# Interface replacements in an antibody Fv designed against a bacterial DRTGG domain-containing protein

Target sequence: MKIKEIAELVEGEIVGAPCDDSYEVVKAFSSDLMSDVLRFSMDETVLITGLCNNQTMRTAEMADLRVVLIGRDKQPDEEMLELAEDSDITIIKSKYSIFKLSGILYDAGIKPLY

Starting Fv: VH: EVQLVESGGGLVQPKGSLKLSCAASGFDFSDFSMNWVRQAPGKGLEWVARIRSESRDYVTYYADSVKDRFTISRDDSQSMLYLQMNNLKTEDTAMYYCVRGLFKYWGQGTSVTVSS VL: DIQMTQSPASLSASVGETVTITCRASGNIYYNLAWFQQKQGKSPQLLVYNSKKLMDGVPSRFSGSGSGTQYSLKINSLQPEDFGSYYCQHSFSTPFTFGGGTKLEIK

Computed backbone of the complex, before any changes:
């Protein structure tokens, strides 16, 4: 699934690094526990989280994530957006809860990480 | 406190060369992309060049107006940004600004005049 | 490359008036738009990022709006310190181009 398609499904705004039209998301992982994010390979995976801070972006960079989906209508501040752009991480922000975001993507055929 | 201090501007002849420097302090320089922006006298802002951080392999980008004449570079061990300007034209006359990342922090500028 | 078309190029207004400056991008920039203010003889200052978010210390009489290719900066109840030049810029993809600028002058 393309990043733009995910953004449409979740009624989200794309911010941070420019979305790569060639990048395909196959899997999703929902967590607010950043240590869990670092335990798994995140290839072709979108991280779904309610966390919205600089540590979220640093963790995403360390995990080589390309797409982070932030729920609960949280807005990244200017420094978080700078870190995201510098790490080639596209952020999708959405009003929906983490459970609803996970359900939308699951129903659309995105696979669980495990 | 974030500070960016440009230097190396001056008067130079057409087809000449000049190297601008920017000393950065108050942040971890190696973590950030850096830019040069210029402003000709009485004119608007023009983005000139960008260099990515070490984690992005120092990839560089240039405006078409300066491509193949200007080279952006950085020395992370000294927290320095550079702009090597070659084959200068009168159209390159401007104030040159050192700018971090997504343009929150700007230096005071250094003036470059290209004139016979 | 994405080009920014900013209008008007020049604007005269009185203290207390409301003005709107617009920028059109030649392609979708997905809210990656900033507004800058520049006073005579000074470096530009970031006012608005992500199309509508104010930098700390920017008065609430400033507001940004827009989506897709169309963006605006509105200044309500102009104050003497608001006169100067304004620029939009996109940060969606290099080149990170600026609009042509708007010179806001006191009438």
């Amino acid at each position: 699934m393309k990043i733009k398609e995910i953004a449409e499904l979740v009624e989200g705004e794309i911010v941070g690094a420019p979305c790569d039209d060639s990048y395909e998301v196959v899997k999703a992982f929902s967590s607010d526990l950043m240590s869990d994010v670092l335990r798994f390979s995140m290839d072709e995976t979108v991280l779904i989280t309610g966390l919205c801070n600089n540590q979220t972006m640093r963790t995403a960079e360390m995990a080589d994530l390309r797409v982070v989906l932030i729920g609960r209508d949280k807005q990244p501040d200017e420094e978080m957006l700078e870190l995201a752009e510098d790490s080639d991480i596209t952020i999708i922000k959405s009003k929906y809860s983490i459970f609803k975001l996970s359900g939308i993507l699951y129903d659309a055929g995105i696979k669980p990480l495990y | 406190e974030v500070q960016l201090v440009e230097s190396g501007g001056g008067l130079v002849q057409p087809k000449g060369s000049l190297k601008l420097s920017c000393a950065a302090s108050g942040f971890d320089f190696s973590d950030f992309s850096m830019n040069w922006v210029r402003q000709a006298p009485g004119k608007g802002l023009e983005w000139v060049a960008r260099i990515r951080s070490e984690s992005r392999d120092y990839v560089t980008y240039y405006a078409d107006s300066v491509k193949d004449r200007f080279t952006i570079s950085r020395d992370d061990s000294q927290s320095m940004l550079y702009l090597q300007m070659n084959n200068l034209k009168t159209e390159d006359t401007a104030m040159y600004y050192c700018v971090r990342g997504l343009f929150k922090y700007w230096g005071q500028g250094t003036s470059v005049t290209v004139s016979s | 490359d994405i080009q920014m078309t900013q209008s008007p190029a020049s604007l005269s207004a009185s203290v207390g008036e409301t003005v709107t400056i617009t920028c059109r991008a030649s392609g979708n920039i997905y809210y990656n738009l900033a507004w800058f203010q520049q006073k005579q003889g000074k470096s530009p200052q970031l006012l608005v990022y992500n199309s509508k978010k104010l930098m700390d210390g920017v008065p609430s009489r400033f507001s940004g709006s827009g989506s897709g290719t169309q963006y605006s900066l509105k200044i309500n109840s102009l104050q003497p310190e608001d006169f100067g030049s304004y620029y939009c810029q996109h940060s969606f993809s290099t080149p990170f181009t600026f609009g042509g600028g708007t010179k806001l002058e006191i009438k």

The site is largely acidic. The heavy chain (HC) faces a target helix bearing E78, L81, E82, E85 and D86, and the adjoining loop at D88. The light chain (LC) shares the start of that helix and extends to target K4, the E13–V15 strand and the loop at P18.

All structures and binding outcomes here are in silico predictions, not measurements. Numbering is sequential along each chain, and binder residues carry the prefix HC or LC. Each variant is built on and compared with the current lead, initially the starting Fv.

## The acidic helix and the neighbouring strand

Variant 1 combines HC L102V/K104I with LC N50Y/S93G. In the lead, HC L102 rests against target L81, E82 and E85, HC K104 forms a salt bridge with E78, LC N50 meets L81, and LC S93 grazes P18. Predicted binding is greatly reduced. No reliable complex emerges, so new contacts cannot be read. Removing the charge opposite E78 may contribute, although no replacement is isolated.

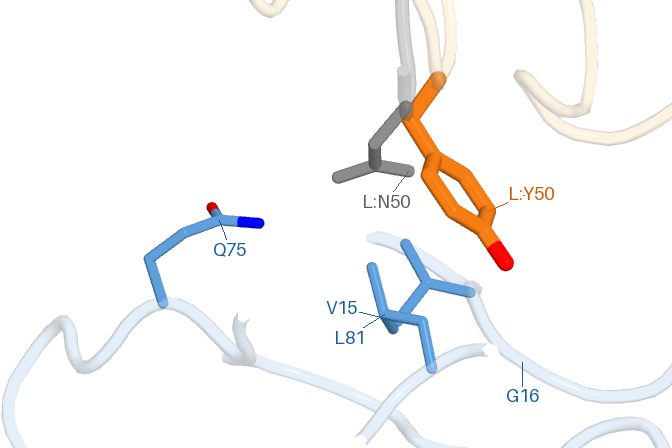
LC N50Y near target V15, G16, Q75 and L81, with the old side chain gray, the new one orange and target residues blue. Only one of the repeated predictions is pictured each time, with dashes for its possible hydrogen bonds; the discussion ignores those that don't recur across predictions.

Variant 2 carries HC S33F/R52K and LC N50H/S93P. HC S33 hydrogen-bonds to target D86, while HC R52 binds the E85 and D86 backbone and pairs with D88. LC N50 and S93 lie by L81 and P18. The variant scores far below the lead, and its placement is uncertain. Phenylalanine lacks serine's hydroxyl, and lysine may be unable to reproduce arginine's spread of hydrogen bonds.

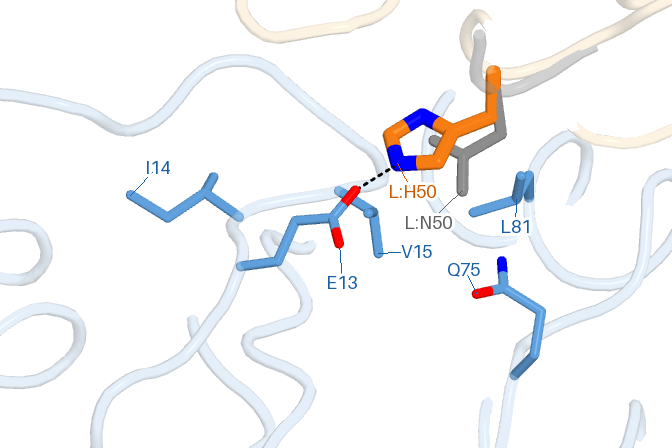
LC N50H with target E13, I14, V15, Q75 and L81.

Variant 3 is LC N32H, where the asparagine lightly contacts target I14, V15 and G16. The replacement is predicted to diminish binding. Histidine bonds to the G16 backbone, and salt bridges appear from HC D31 to target R58 and from HC R52 to D86, but LC Y30 loses I14. The larger ring may displace the loop from a more valuable nonpolar contact.

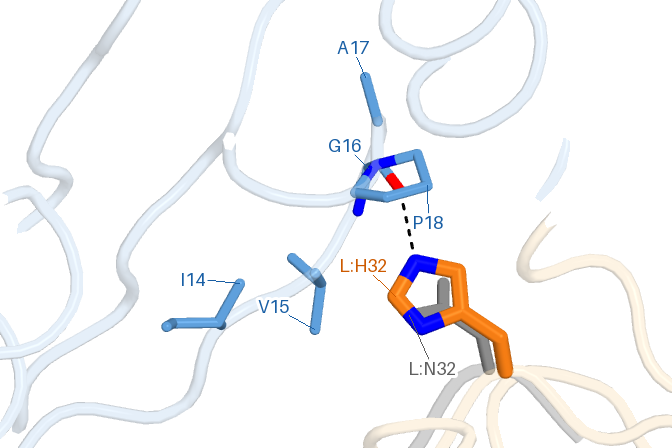
LC N32H beside target I14, V15, G16, A17 and P18.

Variant 4 joins HC R50P/G101Y/K104G to LC Y31W. HC R50 and K104 pair with target E85 and E78, HC G101 skims E82, and LC Y31 lies against E13. The set is predicted to be severely damaging and gives no dependable binding mode. Plausible causes include the lost salt bridges and a bulky ring where glycine approaches the helix.

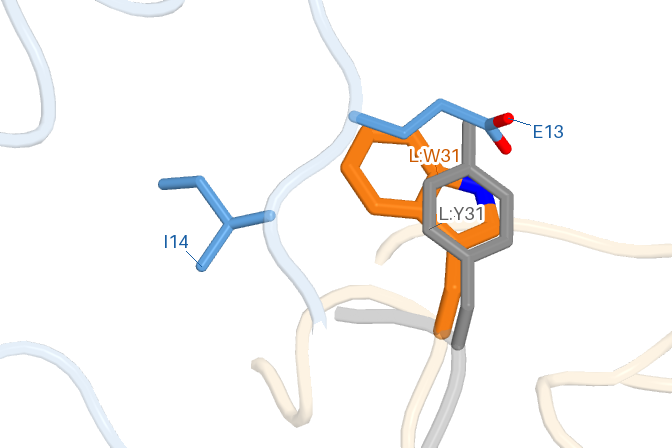
LC Y31W with target E13 and I14.

Variant 5 comprises HC R56Q and LC Y31N/F96L. HC R56 lies along target D86 and S87, bonding to the S87 backbone and pairing with D88. LC Y31 contacts E13, and LC F96 just reaches E85. Predicted binding is reduced. Glutamine bonds to the D86 backbone but cannot keep the salt bridge, LC N31 only brushes E13, and LC L96 has no stable partner. LC K52 also loses its salt bridge to E13, and LC K53 nears the like-charged target K93. Poorer charge pairing may outweigh a new HC D31 bridge to target R58.

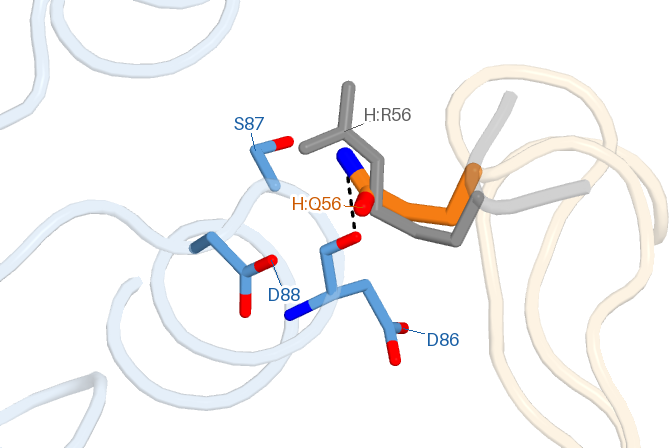
HC R56Q beside target D86, S87 and D88.

Variant 6, HC S33H/L102D/K104H, alters the residues facing target D86, the L81/E82/E85 patch and E78, respectively. It scores far below the lead, with no trustworthy docked structure. Aspartate would probably be repelled by the glutamates, and histidine, mostly uncharged at neutral pH, is a weak substitute for lysine.

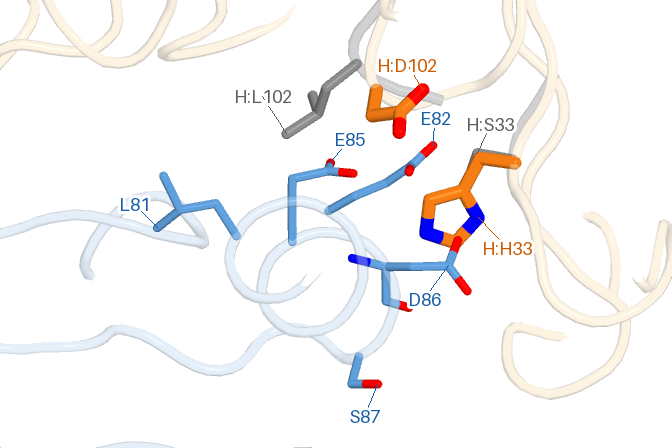
HC L102D and S33H, overlaid on the lead's pose, with target L81, E82, E85, D86 and S87.

Variant 7 introduces HC R56K/G101A and LC K53R/F92Y. HC R56 pairs with target D88, HC G101 sits near E82, LC K53 contacts Q75, and LC F92 covers P18. Together these are predicted to diminish binding sharply. The complex is too uncertain to explain why such conservative replacements cost so much, though HC 101 may have little room for a side chain.

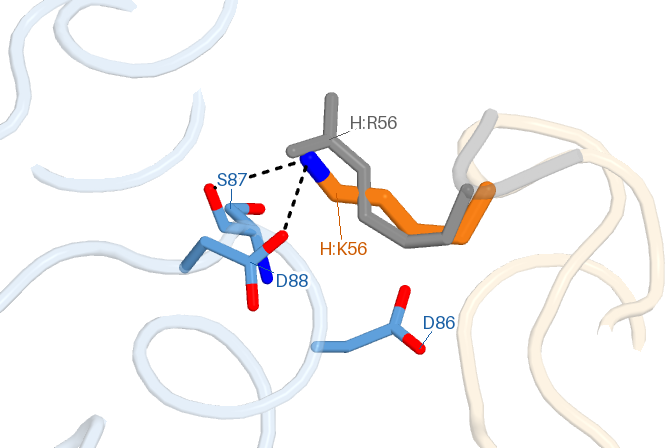
HC R56K with target D86, S87 and D88.

Variant 8 pairs HC R100H/K104N with LC F92Y. The HC residues form salt bridges to target E82 and E78, and LC F92 rests on P18. Predicted binding falls steeply, and the Fv finds no well-defined position. Stripping positive charge from HC CDR3 is a likely cause, but LC F92Y, shared with variant 7, cannot be excluded.

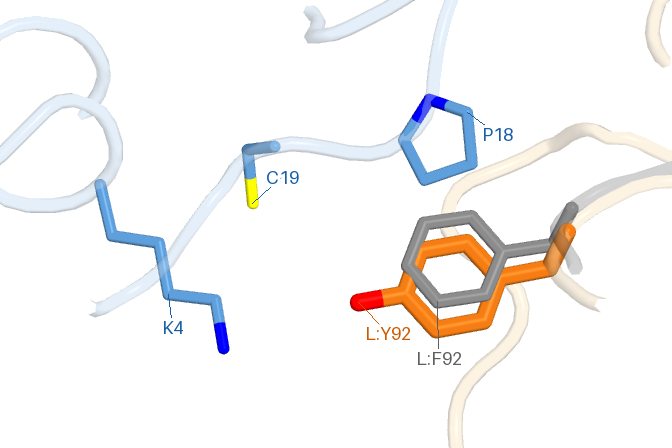
LC F92Y, overlaid on the lead's pose, near target K4, P18 and C19.

## The flanks at E61, P18 and D86

Variant 9 is HC S55K, replacing a serine that hydrogen-bonds to target E61. It scores below the lead. Lysine forms a salt bridge with E61 and HC R56 settles against D88, yet LC N50 loses L81 and LC F92 loses P18. The longer side chain may tilt the Fv, trading nonpolar contacts for a peripheral ion pair.

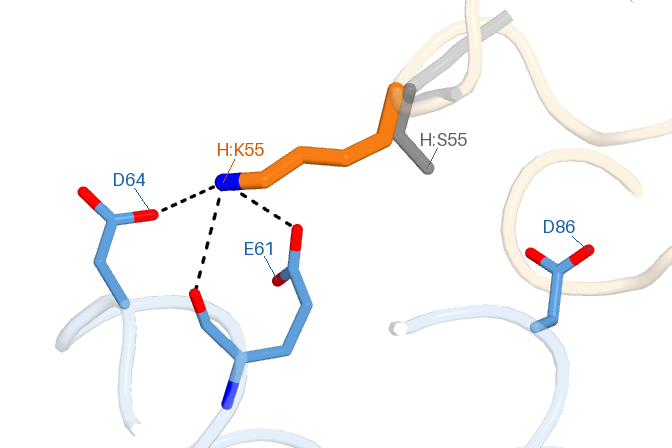
HC S55K with target E61, D64 and D86.

Variant 10 contains HC S55L/L102P and LC K53N/M55A. HC S55 bonds to target E61, HC L102 covers L81, E82 and E85, and LC K53 and M55 contact Q75 and E78. The combination is predicted to be highly damaging, leaving the binding mode unresolved. Proline could distort HC CDR3 where it meets the helix, though the other replacements may contribute.

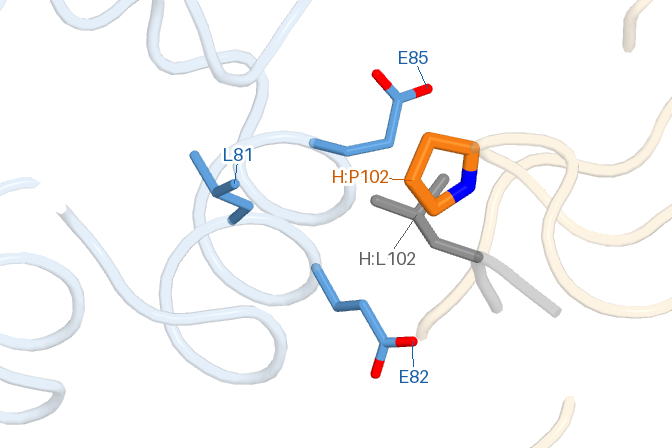
HC L102P against target L81, E82 and E85.

Variant 11 is LC Y31G/F92L/S93T. LC Y31 lies against target E13, LC F92 covers P18, and LC S93 grazes that proline. Predicted binding is improved, and this becomes the current lead. LC L92 contacts K4 and I14 and makes a backbone-to-backbone hydrogen bond with C19, which LC T93 also touches. LC G31 keeps only faint contact with E13, while LC Y30 gains A7. Removing the rings may let the LC loops seat more closely, although credit cannot be divided. There are costs: HC S33 loses its bonds to D86, and HC D31 approaches that like charge.

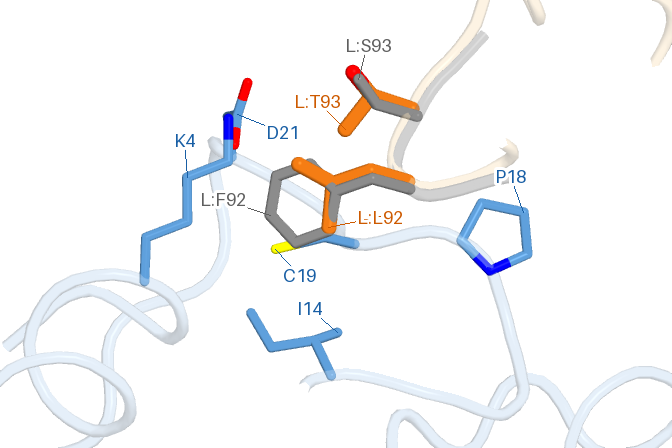
LC F92L and S93T, with the previous binder overlaid on the new pose, among target K4, I14, P18, C19 and D21.

Variant 12 makes the replacement HC F32H, at a ring that lies against target E82. It is predicted to boost binding greatly and is carried forward. Histidine hydrogen-bonds to D86, HC R52 closes on D88, and the unfavorable approach of HC D31 to D86 disappears. A polar ring probably suits this acidic surface better, supplying a donor to the aspartate that HC S33 no longer holds.

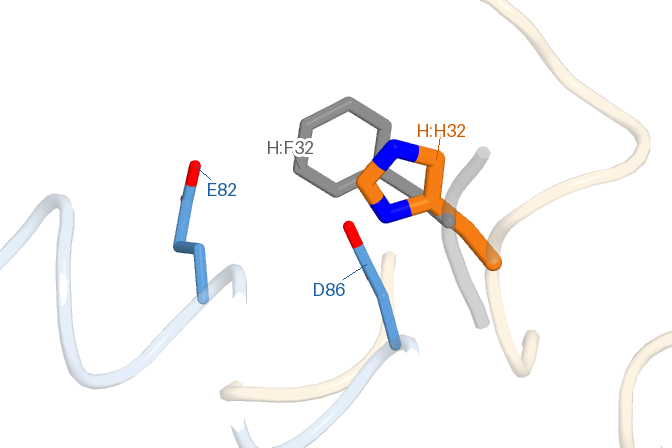
HC F32H with target E82 and D86.

Variant 13 combines HC D31P/R50P with LC S91D. HC D31 skims target D86, HC R50 pairs with E85 and now contacts P18, and LC S91 lightly touches P18. It scores far below the current lead and yields no credible complex. As in variant 4, proline at HC 50 removes a salt bridge and may disrupt the strand supporting CDR2. The added aspartate may also suit an acidic target poorly.

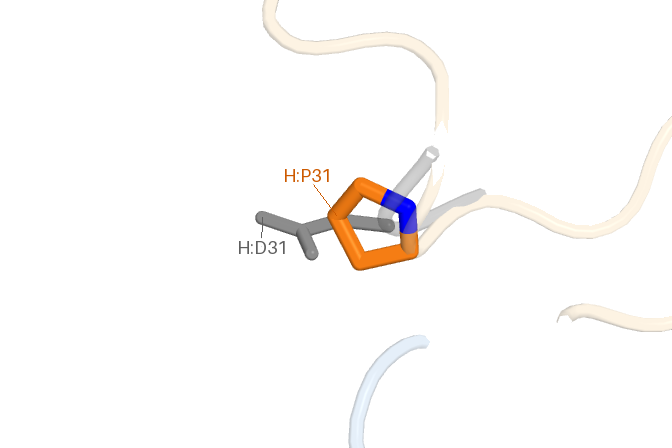
HC D31P overlaid on the lead's pose, with no target residue close enough to draw.

## The helix face and the Q75 loop

Variant 14 carries HC R56Q/L102M and LC M55V/T94I. HC R56 binds target S87 and D88 but now lies near the like-charged R66. HC L102 spans L81, E82 and E85, LC M55 contacts E78, and LC T94 has no stable partner. The set is predicted to be advantageous and becomes the current lead. HC M102 retains E85, HC Q56 and LC V55 touch the target only lightly, LC I94 stays clear, and HC R50 loses P18. These sparser contacts do not readily explain the gain. Relief of repulsion from R66 is possible, a clash not seen in the lead from which variant 5 took the same glutamine.

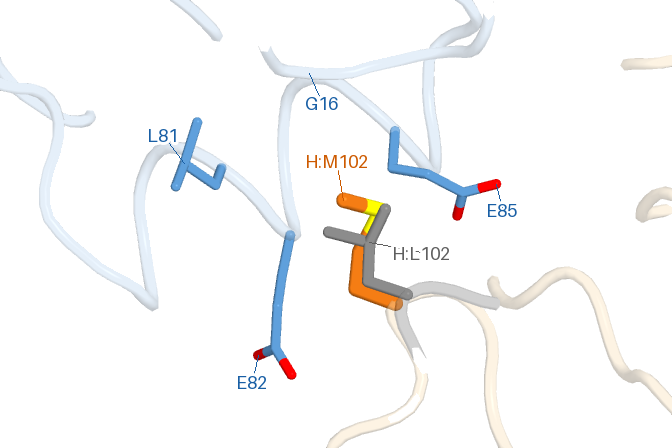
HC L102M near target G16, L81, E82 and E85.

Variant 15 is LC K53N, at a lysine that now only brushes target Q75. Predicted binding is essentially unchanged, and the lead is kept. Asparagine rests against Q75 and hydrogen-bonds to it, while HC S33 regains a backbone bond to D86. Such bonds may do little more than replace those made with water.

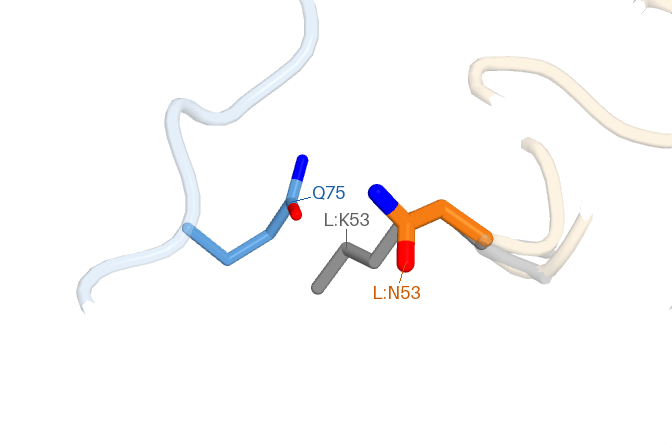
LC K53N beside target Q75.

Variant 16 is LC N50M, where the asparagine now contacts target V15. The replacement is predicted to be tolerated, scoring about level with the lead, and is not retained. Methionine reaches V15, L81 and K93, HC S33 again bonds to D86, and LC D56 no longer crowds the like-charged E78. Why these apparent gains bring no benefit is unclear.

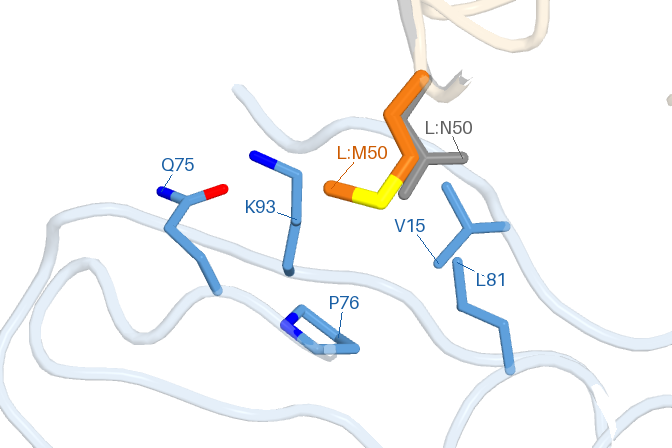
LC N50M among target V15, Q75, P76, L81 and K93.

## The complete interface

The best design is variant 14, carrying HC F32H/R56Q/L102M and LC Y31G/M55V/F92L/S93T/T94I. It scores far above the starting Fv, with a confidently modelled interface.

Final Fv: VH: EVQLVESGGGLVQPKGSLKLSCAASGFDFSDHSMNWVRQAPGKGLEWVARIRSESQDYVTYYADSVKDRFTISRDDSQSMLYLQMNNLKTEDTAMYYCVRGMFKYWGQGTSVTVSS VL: DIQMTQSPASLSASVGETVTITCRASGNIYGNLAWFQQKQGKSPQLLVYNSKKLVDGVPSRFSGSGSGTQYSLKINSLQPEDFGSYYCQHSLTIPFTFGGGTKLEIK

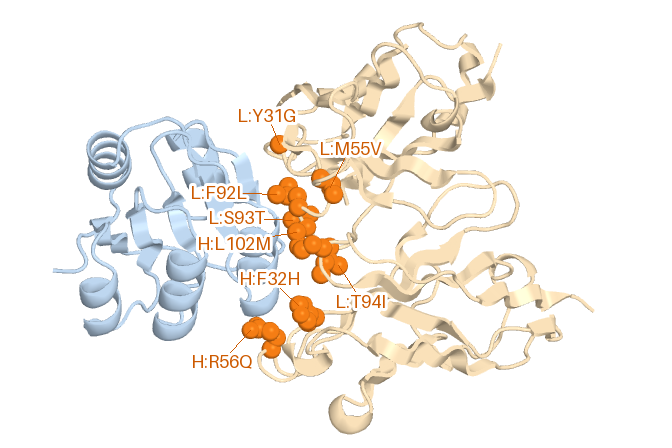
The final complex, with the target pale blue, the binder pale orange and side chains differing from the start as orange spheres.

## What the target wants from a binder

The predictions favor positive side chains along the acidic helix and loop: HC K104 for target E78, HC R100 for E82, HC R50 for E85 and HC R52 for D88. Every variant altering one of these scores far lower, though none is changed alone. The clearest individual gain comes from histidine at HC 32, a hydrogen-bonding partner for D86. HC 102 accommodates a long nonpolar side chain, leucine or methionine.

On the light chain, the predictions favor LC Y30 against target K4, A7, E8, E13 and I14, LC Y49 against E78 and L81, and LC K52 paired with E13. LC G31, L92 and T93 are favored as a set, bringing the backbone onto C19. Extra contacts at LC 50 and 53 add no evident benefit.

The predictions argue against histidine at LC 32 and lysine at HC 55, where new bonds come with lost nonpolar contacts. On less direct evidence, they also disfavor proline at HC 50, valine, aspartate or proline at HC 102, any side chain at HC 101, and tyrosine at LC 92.